# Mutations in a nanobody directed at a bacterial anti-anti-sigma factor

The target was a bacterial anti-anti-sigma factor: MDRVPILRLQDYLLVTIQVELHDQLAVTLQDDLTQTLSRTHASGVLIDISALEIVDSFIGRTLAHIAAMARVMDANTVIVGMRPAVAITLVELGMTLDGINTALNVDKGMALLRDLGSEGLETDDA

The starting nanobody, numbered sequentially along its chain, was: QVQLQQSGGGLVQAGGSLRLSCAASGRTFIIFYTGWFRQAPGKEREFVGGIVWSDGYTTYADSVRGRFTISRDDAKATVYLQMNSLKPEDTAVYYCATVLTNSEYYPRGGSPIWGQGTQVTVSS

Modelled complex:
């Protein structure tokens, strides 16, 4: 069974979504990310979706699940490479961009993760 | 202003079962995700499993897969960890942690809310 590779970049994990993410591949990715975060104590997850031209509610839910799982493990998630058409589609599917950590590319995403890591030491409970 | 109250731990013989509870309370809130963690003496805290509240999707650490089951009761804002076929190596303090949402698709930012911890001891 194919797996989405999880790469290490410094204290962060990088996942690139290149092709159609069918149900079993998404489940495996979420499980692999959970185990890798637990084992490595990575402080951030970068999800590169620059290869995606079309997205649906399944992709949107998968991204939200990953962000929440990472958050509980004390890791922030940044989506990088989101194309304008993809961003519009996600909003139309009910995802607000106000609550999404995004960056232009991996380098900018890593910078954002460093900033979020500094803020993560401050309580933001409401 | 949201608090998590844990219950259900204790001492049990190997092979036995326990059910842990993690109840959320406070002013208006919507739960997005709840995770269970455990920490044995002298070890780092490890992920046990978690659940997405909207659709019930669950994930589990390999060490507990097939033995532990996570469920939730939306009306009571409570998550359960059913632990079966317990082993002495499951002995730990178990914690729940919750990420909230603002009625939107994505989880709310900020630190997770943690429960106080529940001791589970499995004797051989």
């Amino acid at each position: 069974m194919d797996r989405v590779p999880i790469l290490r970049l410094q204290d962060y994990l990088l996942v690139t979504i290149q092709v159609e993410l069918h149900d079993q591949l998404a489940v495996t990715l979420q499980d692999d990310l959970t185990q890798t975060l637990s084992r490595t104590h990575a402080s951030g997850v970068l999800i590169d979706i620059s290869a995606l031209e079309i997205v649906d509610s399944f992709i949107g839910r998968t991204l939200a699940h990953i962000a929440a799982m990472a958050r509980v493990m004390d890791a922030n998630t940044v989506i990088v490479g989101m194309r304008p058409a993809v961003a519009i589609t996600l909003v139309e599917l009910g995802m607000t961009l106000d609550g999404i950590n995004t960056a232009l590319n991996v380098d900018k995403g890593m910078a954002l993760l460093r900033d979020l890591g500094s803020e993560g030491l401050e309580t933001d409970d409401a | 202003q949201v608090q998590l109250q844990q219950s259900g731990g204790g001492l049990v013989q190997a092979g036995g079962s326990l059910r842990l509870s993690c109840a959320a309370s406070g002013r208006t809130f919507i739960i997005f995700y709840t995770g269970w963690f455990r920490q044995a003496p002298g070890k780092e805290r490890e992920f046990v499993g978690g659940i997405v509240w909207s659709d019930g999707y669950t994930t589990y650490a390999d060490s507990v897969r097939g033995r532990f089951t996570i469920s939730r009761d939306d009306a009571k804002a409570t998550v359960y960890l059913q632990m079966n076929s317990l082993k002495p190596e499951d002995t730990a303090v178990y914690y729940c942690a919750t990420v909230l949402t603002n009625s939107e698709y994505y989880p709310r930012g900020g630190s997770p809310i943690w429960g106080q911890g529940t001791q589970v001891t499995v004797s051989s």

All structures and outcomes described here were predicted by computation, not measured.

1. The first candidate carried R108Y and I113Y, at CDR3 positions that had no lasting contact with the target. It was predicted to bind far worse than the starting nanobody, which remained the current lead. The mutant could not be placed reliably on the target, so its contacts offered no explanation.

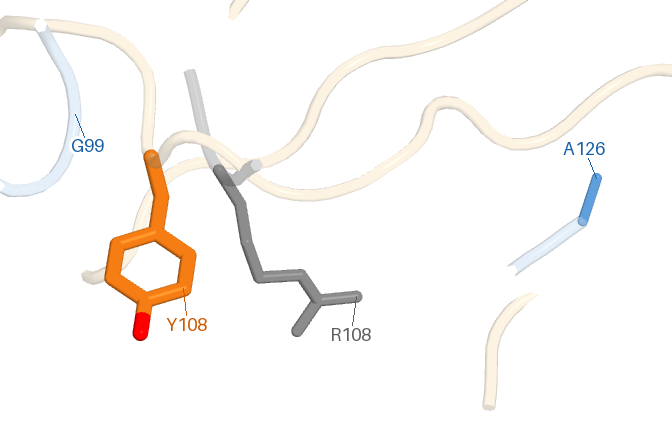
R108Y is shown with target G99 and A126, with the old side chain gray, the new one orange and target residues blue. Only one of the repeated predictions is pictured each time, with dashes for its possible hydrogen bonds; a bond that most other predictions lack is treated as absent in the text.

2. V52F and Y57T altered CDR2, where V52 had rested against target H65 and Y57 against target V27 and Q30. The pair was predicted to improve binding and entered the current lead. F52 reached target M69 as well as H65, while T57 made no persistent contact. The larger ring plausibly covered more of the target helix, although the two mutations were not tested apart.

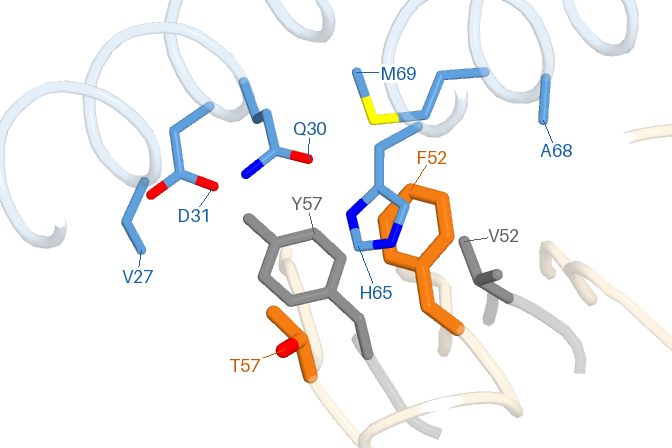
V52F and Y57T are shown with target V27, Q30, H65 and M69.

3. T101F and E104K replaced two CDR3 residues that lacked steady partners on the target. This candidate was a much poorer predicted binder and was dropped. Neither new side chain engaged the target, but the nanobody shifted, parting its Y106 from target M95 and its P107 from target A68. Added bulk or reversed charge may have disturbed the loop indirectly.

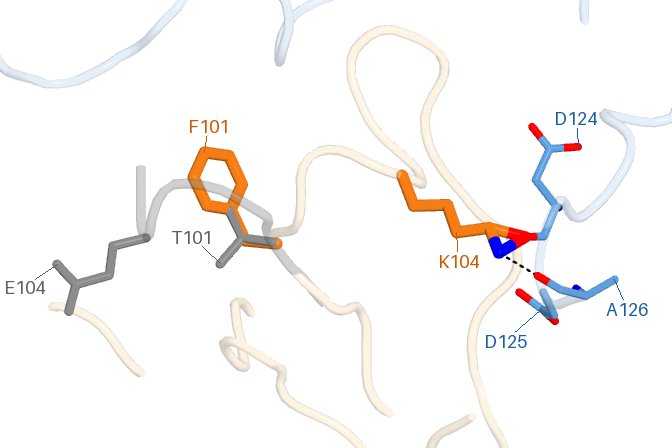
E104K and T101F are shown with target D124, D125 and A126, with the old binder laid onto the new pose.

4. T59V in CDR2 was paired with V99Q in CDR3. T59 had grazed target D31, and V99 had lightly touched target A68, R71 and V72. The mutations were expected to reduce affinity sharply and were not kept. V59 brushed target D31 and T34, while Q99 lost A68. A polar amide may have suited this largely nonpolar patch poorly, and valine offered no hydroxyl to the target's aspartate.

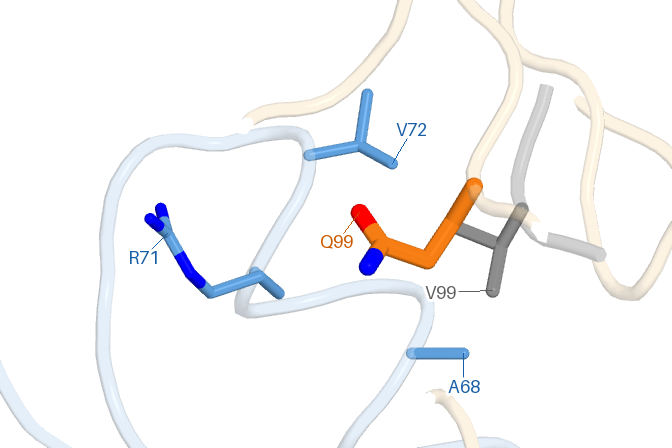
V99Q is shown with target A68, R71 and V72.

5. Y33F removed a hydroxyl from a CDR1 ring lying against target M69 and V72, and S111G trimmed a CDR3 residue with no regular contact. The candidate was predicted to bind worse and was set aside. F33 kept both partners, and binder T59 gained a hydrogen bond to target D31, so the contacts did not account for the decline.

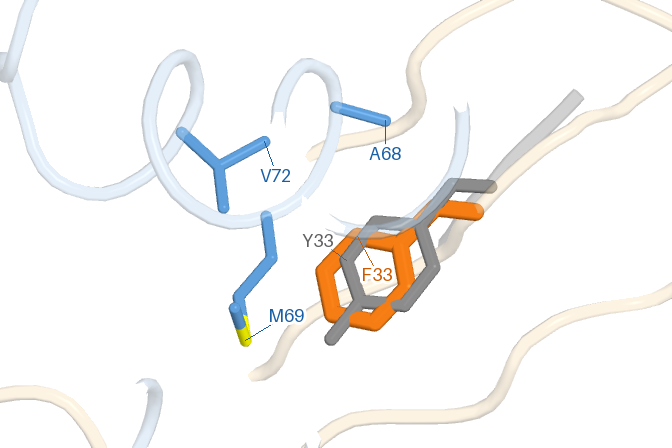
Y33F is shown with target A68, M69 and V72.

6. Y106V and P112V changed CDR3, where Y106 had lain against target A64 and M95, and P112 against target R71 and V72. They were predicted to weaken binding greatly, and the current lead stood. In a shifted pose, V112 kept the proline's partners, but V106 only skimmed target D98, G99 and I100. Loss of aromatic surface, of proline's backbone restraint, or of both could have been responsible.

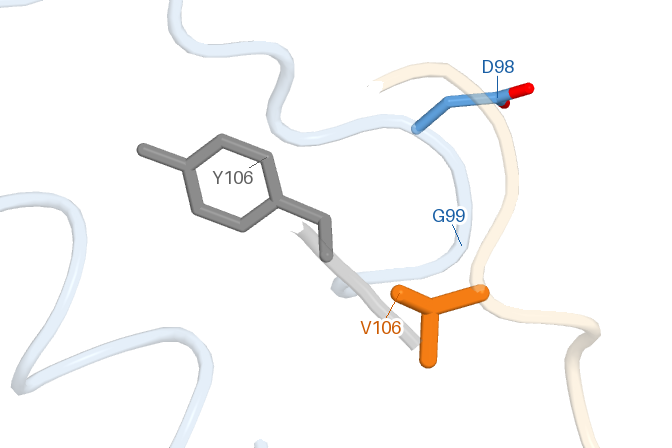
Y106V is shown with target D98 and G99, with the old binder superimposed on the new pose.

7. F52W enlarged the CDR2 ring that met target H65 and M69, while Y106P removed the CDR3 ring that met target A64 and M95. Predicted binding was essentially unchanged, and neither was adopted. W52 kept its partners, reached target Q30 and hydrogen-bonded to the backbone of H65; P106 had no lasting contact. A gain at one site may have offset a loss at the other, or Y106 may have mattered little.

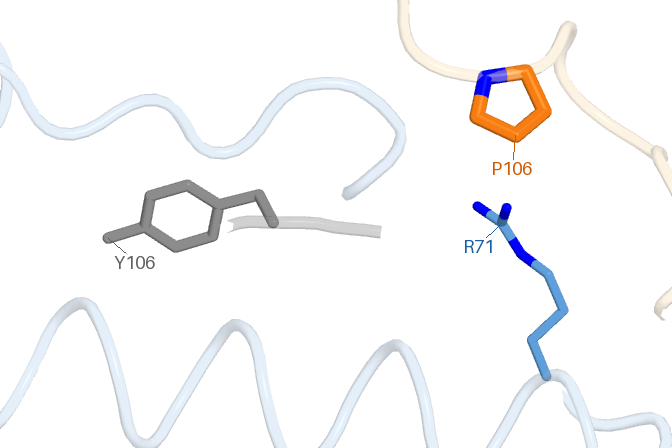
Y106P is shown with target R71, with the old binder laid onto the new pose.

8. G109D was combined with P112V in CDR3. G109 had grazed target R71, and P112 had pressed against both R71 and V72. The pair was predicted to impair binding severely and was discarded. D109 formed no salt bridge with the target arginine, and V112 lost V72. This second large setback involving P112V suggested that the proline mattered, though replacing a flexible glycine could also have strained the loop.

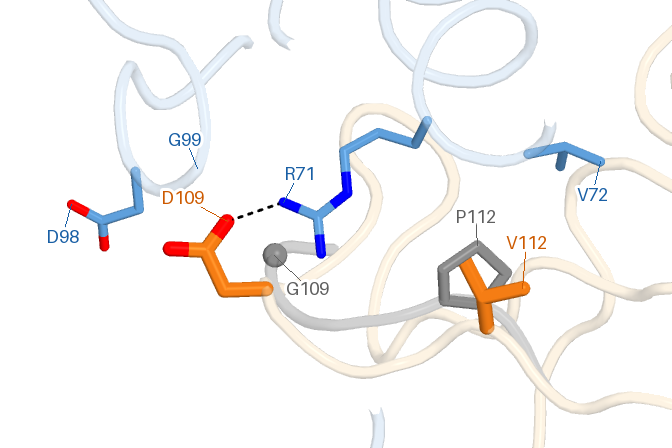
P112V and G109D are shown with target R71, V72, D98 and G99.

9. F32E put a charge in place of a CDR1 ring covering target A64, H65 and A68, and V99T added a hydroxyl where CDR3 brushed target A68, R71 and V72. Expected affinity stayed about the same, and the current lead was retained. E32 held only A68, whereas T99 settled more closely on R71 and V72. Threonine, similar in shape to valine, may have fitted well enough to compensate for the missing ring.

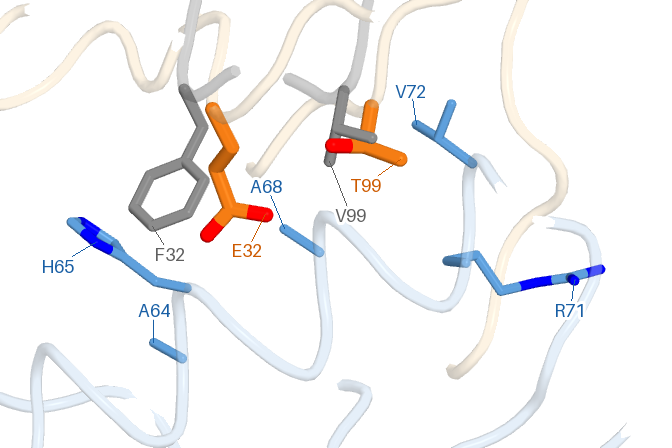
V99T and F32E are shown with target A64, H65, A68, R71 and V72.

10. F52L and G110K replaced the CDR2 ring on target H65 and M69 and a CDR3 glycine that just reached target R71. The candidate was predicted to bind far worse and was abandoned. The nanobody moved: L52 met target R61, A64 and H65, and the K110 backbone hydrogen-bonded to R71. Binder residues 33 and 52 both lost M69, and binder D62 approached target D31. Lost nonpolar contact and repulsion between the acids probably outweighed the new interactions.

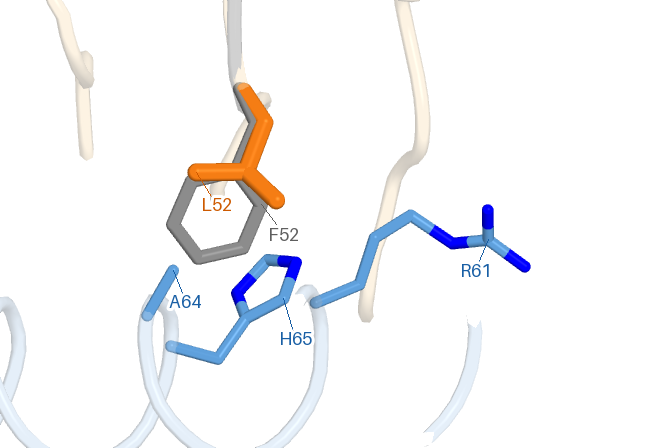
F52L is shown with target R61, A64 and H65, with the old binder overlaid on the new pose.

11. T59N changed the CDR2 residue in light contact with target D31, and P112G removed the CDR3 proline seated on target R71 and V72. The result was a much poorer predicted binder and was not pursued. No dependable pose emerged. Glycine may have loosened a loop that proline had restrained, but an effect of N59 could not be excluded.

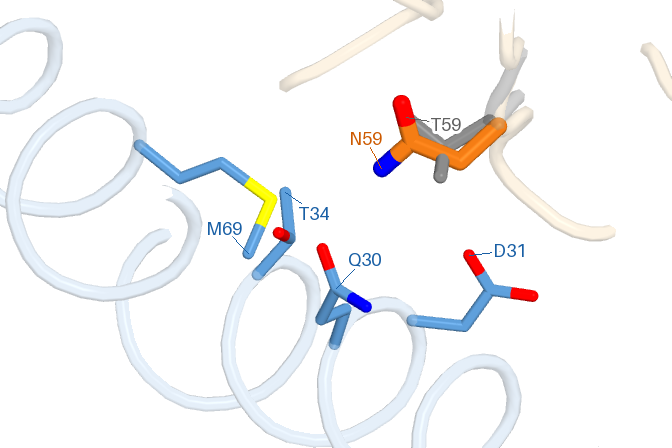
T59N is shown with target Q30, D31, T34 and M69.

12. F52L and V99A shrank two nonpolar side chains, the first lying on target H65 and M69, the second skimming target A68, R71 and V72. They were predicted to weaken binding and were left behind. L52 retained only H65, and A99 only a faint contact with V72. The smaller residues probably covered the helix less completely.

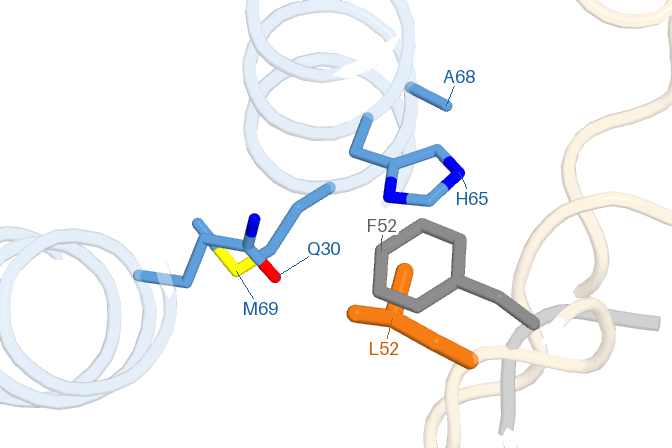
F52L is shown with target Q30, H65, A68 and M69.

13. T101F and G110P altered CDR3, where T101 had no steady partner and G110 had grazed target R71. The pair was expected to enhance affinity, and this candidate became the current lead. F101 made no lasting contact, and P110 only brushed target R71 and G99. The pose shifted, however: binder F32 gained a backbone hydrogen bond to target H65, binder F47 reached target S38, and binder F52 reached target Q30, while contacts with target H41 and M95 were lost. Proline may have favored a loop shape that reseated the nanobody, although its contribution was not isolated.

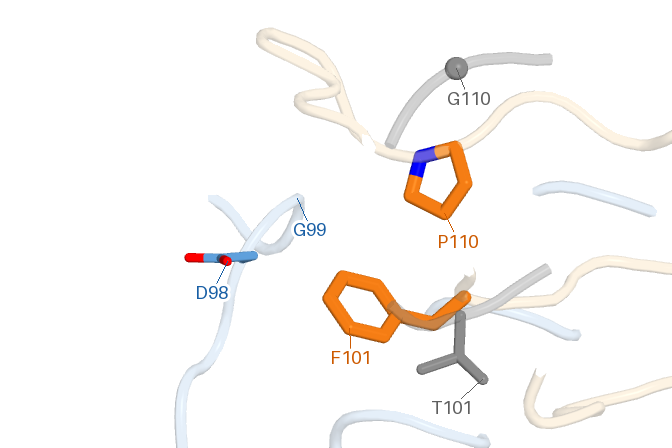
G110P and T101F are shown with target D98 and G99.

14. F32E was paired with P112A. In the current lead, F32 had covered target A64, H65 and A68 and made the backbone hydrogen bond to H65, while P112 had rested on target R71 and V72. The mutations were predicted to impair binding greatly and were rejected. E32 merely grazed A68, and A112 kept only V72. New polar contacts elsewhere apparently could not make up for thinner packing at two points along the helix.

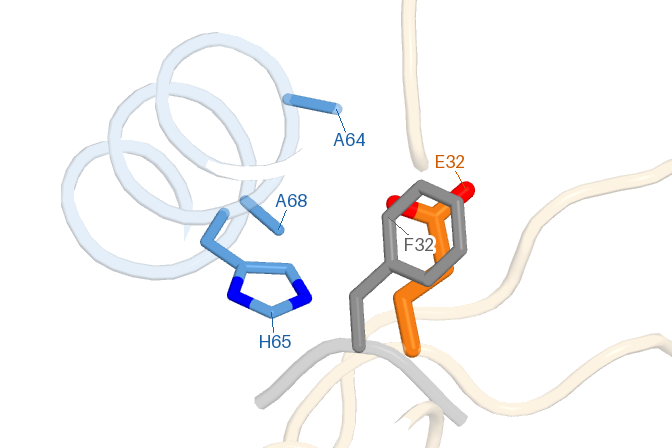
F32E is shown with target A64, H65 and A68.

15. F32E again removed the CDR1 ring from target A64, H65 and A68, now alongside E104K at a CDR3 position without steady contact. The candidate was predicted to bind far worse, leaving the current lead in place. E32 scarcely reached A68 and lost the hydrogen bond to H65, K104 brushed target D98, and binder F52 parted from target I66. Either lost packing or the charge reversal could have contributed.

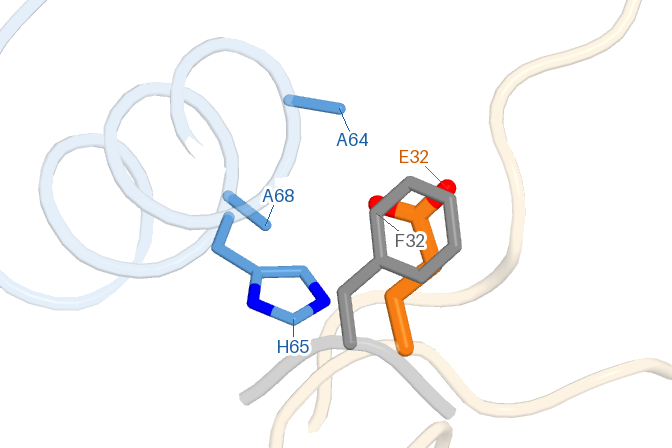
F32E is drawn together with target A64, H65 and A68.

16. E104K and P112A were combined in CDR3, where E104 had no regular partner and P112 had lain against target R71 and V72. They were expected to reduce affinity sharply and were not kept. The complex could not be modelled with confidence, so a disturbed loop was only a possible explanation.

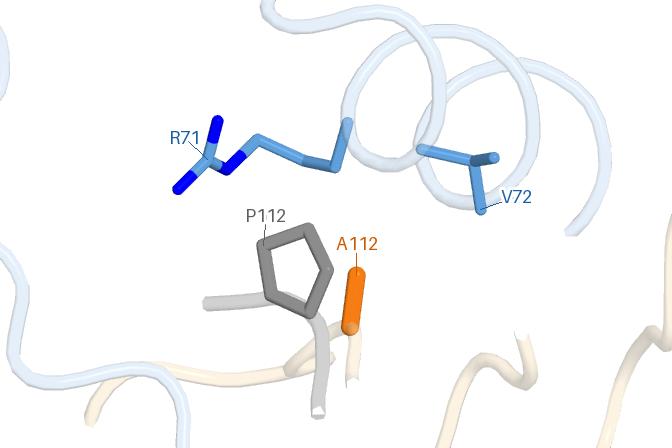
P112A is shown with target R71 and V72.

The best design was candidate 13, carrying V52F, Y57T, T101F and G110P. It was predicted to bind far better than the starting nanobody, with moderate confidence in its modelled interface.

Its sequence was: QVQLQQSGGGLVQAGGSLRLSCAASGRTFIIFYTGWFRQAPGKEREFVGGIFWSDGTTTYADSVRGRFTISRDDAKATVYLQMNSLKPEDTAVYYCATVLFNSEYYPRGPSPIWGQGTQVTVSS

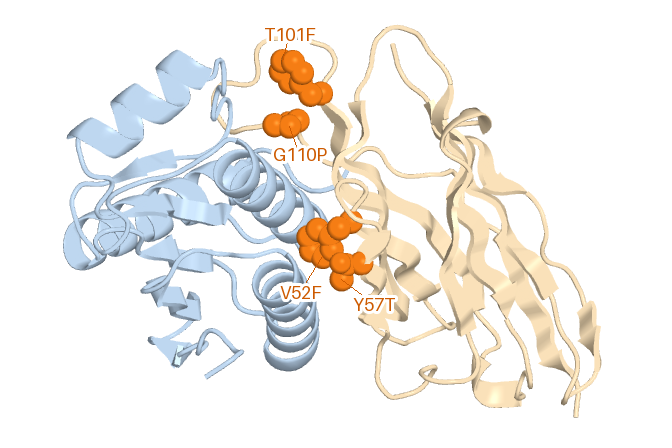
The whole final complex is shown with the target pale blue, the binder pale orange and the side chains that differ from the start as orange spheres.

The predictions favored a binder that covered the target helix from A64 to M73 with aromatic and nonpolar side chains, supplied here by F32, Y33, F37, F47, F52, V99 and P112. Polar contacts bordered this core in the final model. Binder D55 and T57 hydrogen-bonded to target Q30, T59 to target D31 and the Y60 backbone to target Q35, while binder D62 and R108 formed salt bridges with target R39 and E119, respectively.

Because mutations came in pairs, preferences at single binder positions remained inferences. The predictions favored an aromatic ring at 52, large enough to span target H65 and M69, and proline at 112 against target R71 and V72. They accommodated valine or threonine at 99, and proline at 110 together with phenylalanine at 101. Phenylalanine was the safer choice at 32, where glutamate was tolerated only alongside V99T in an earlier lead. The changes to avoid were leucine at 52, lysine at 104 and any of the tested replacements for P112, since every candidate carrying one was a poorer predicted binder.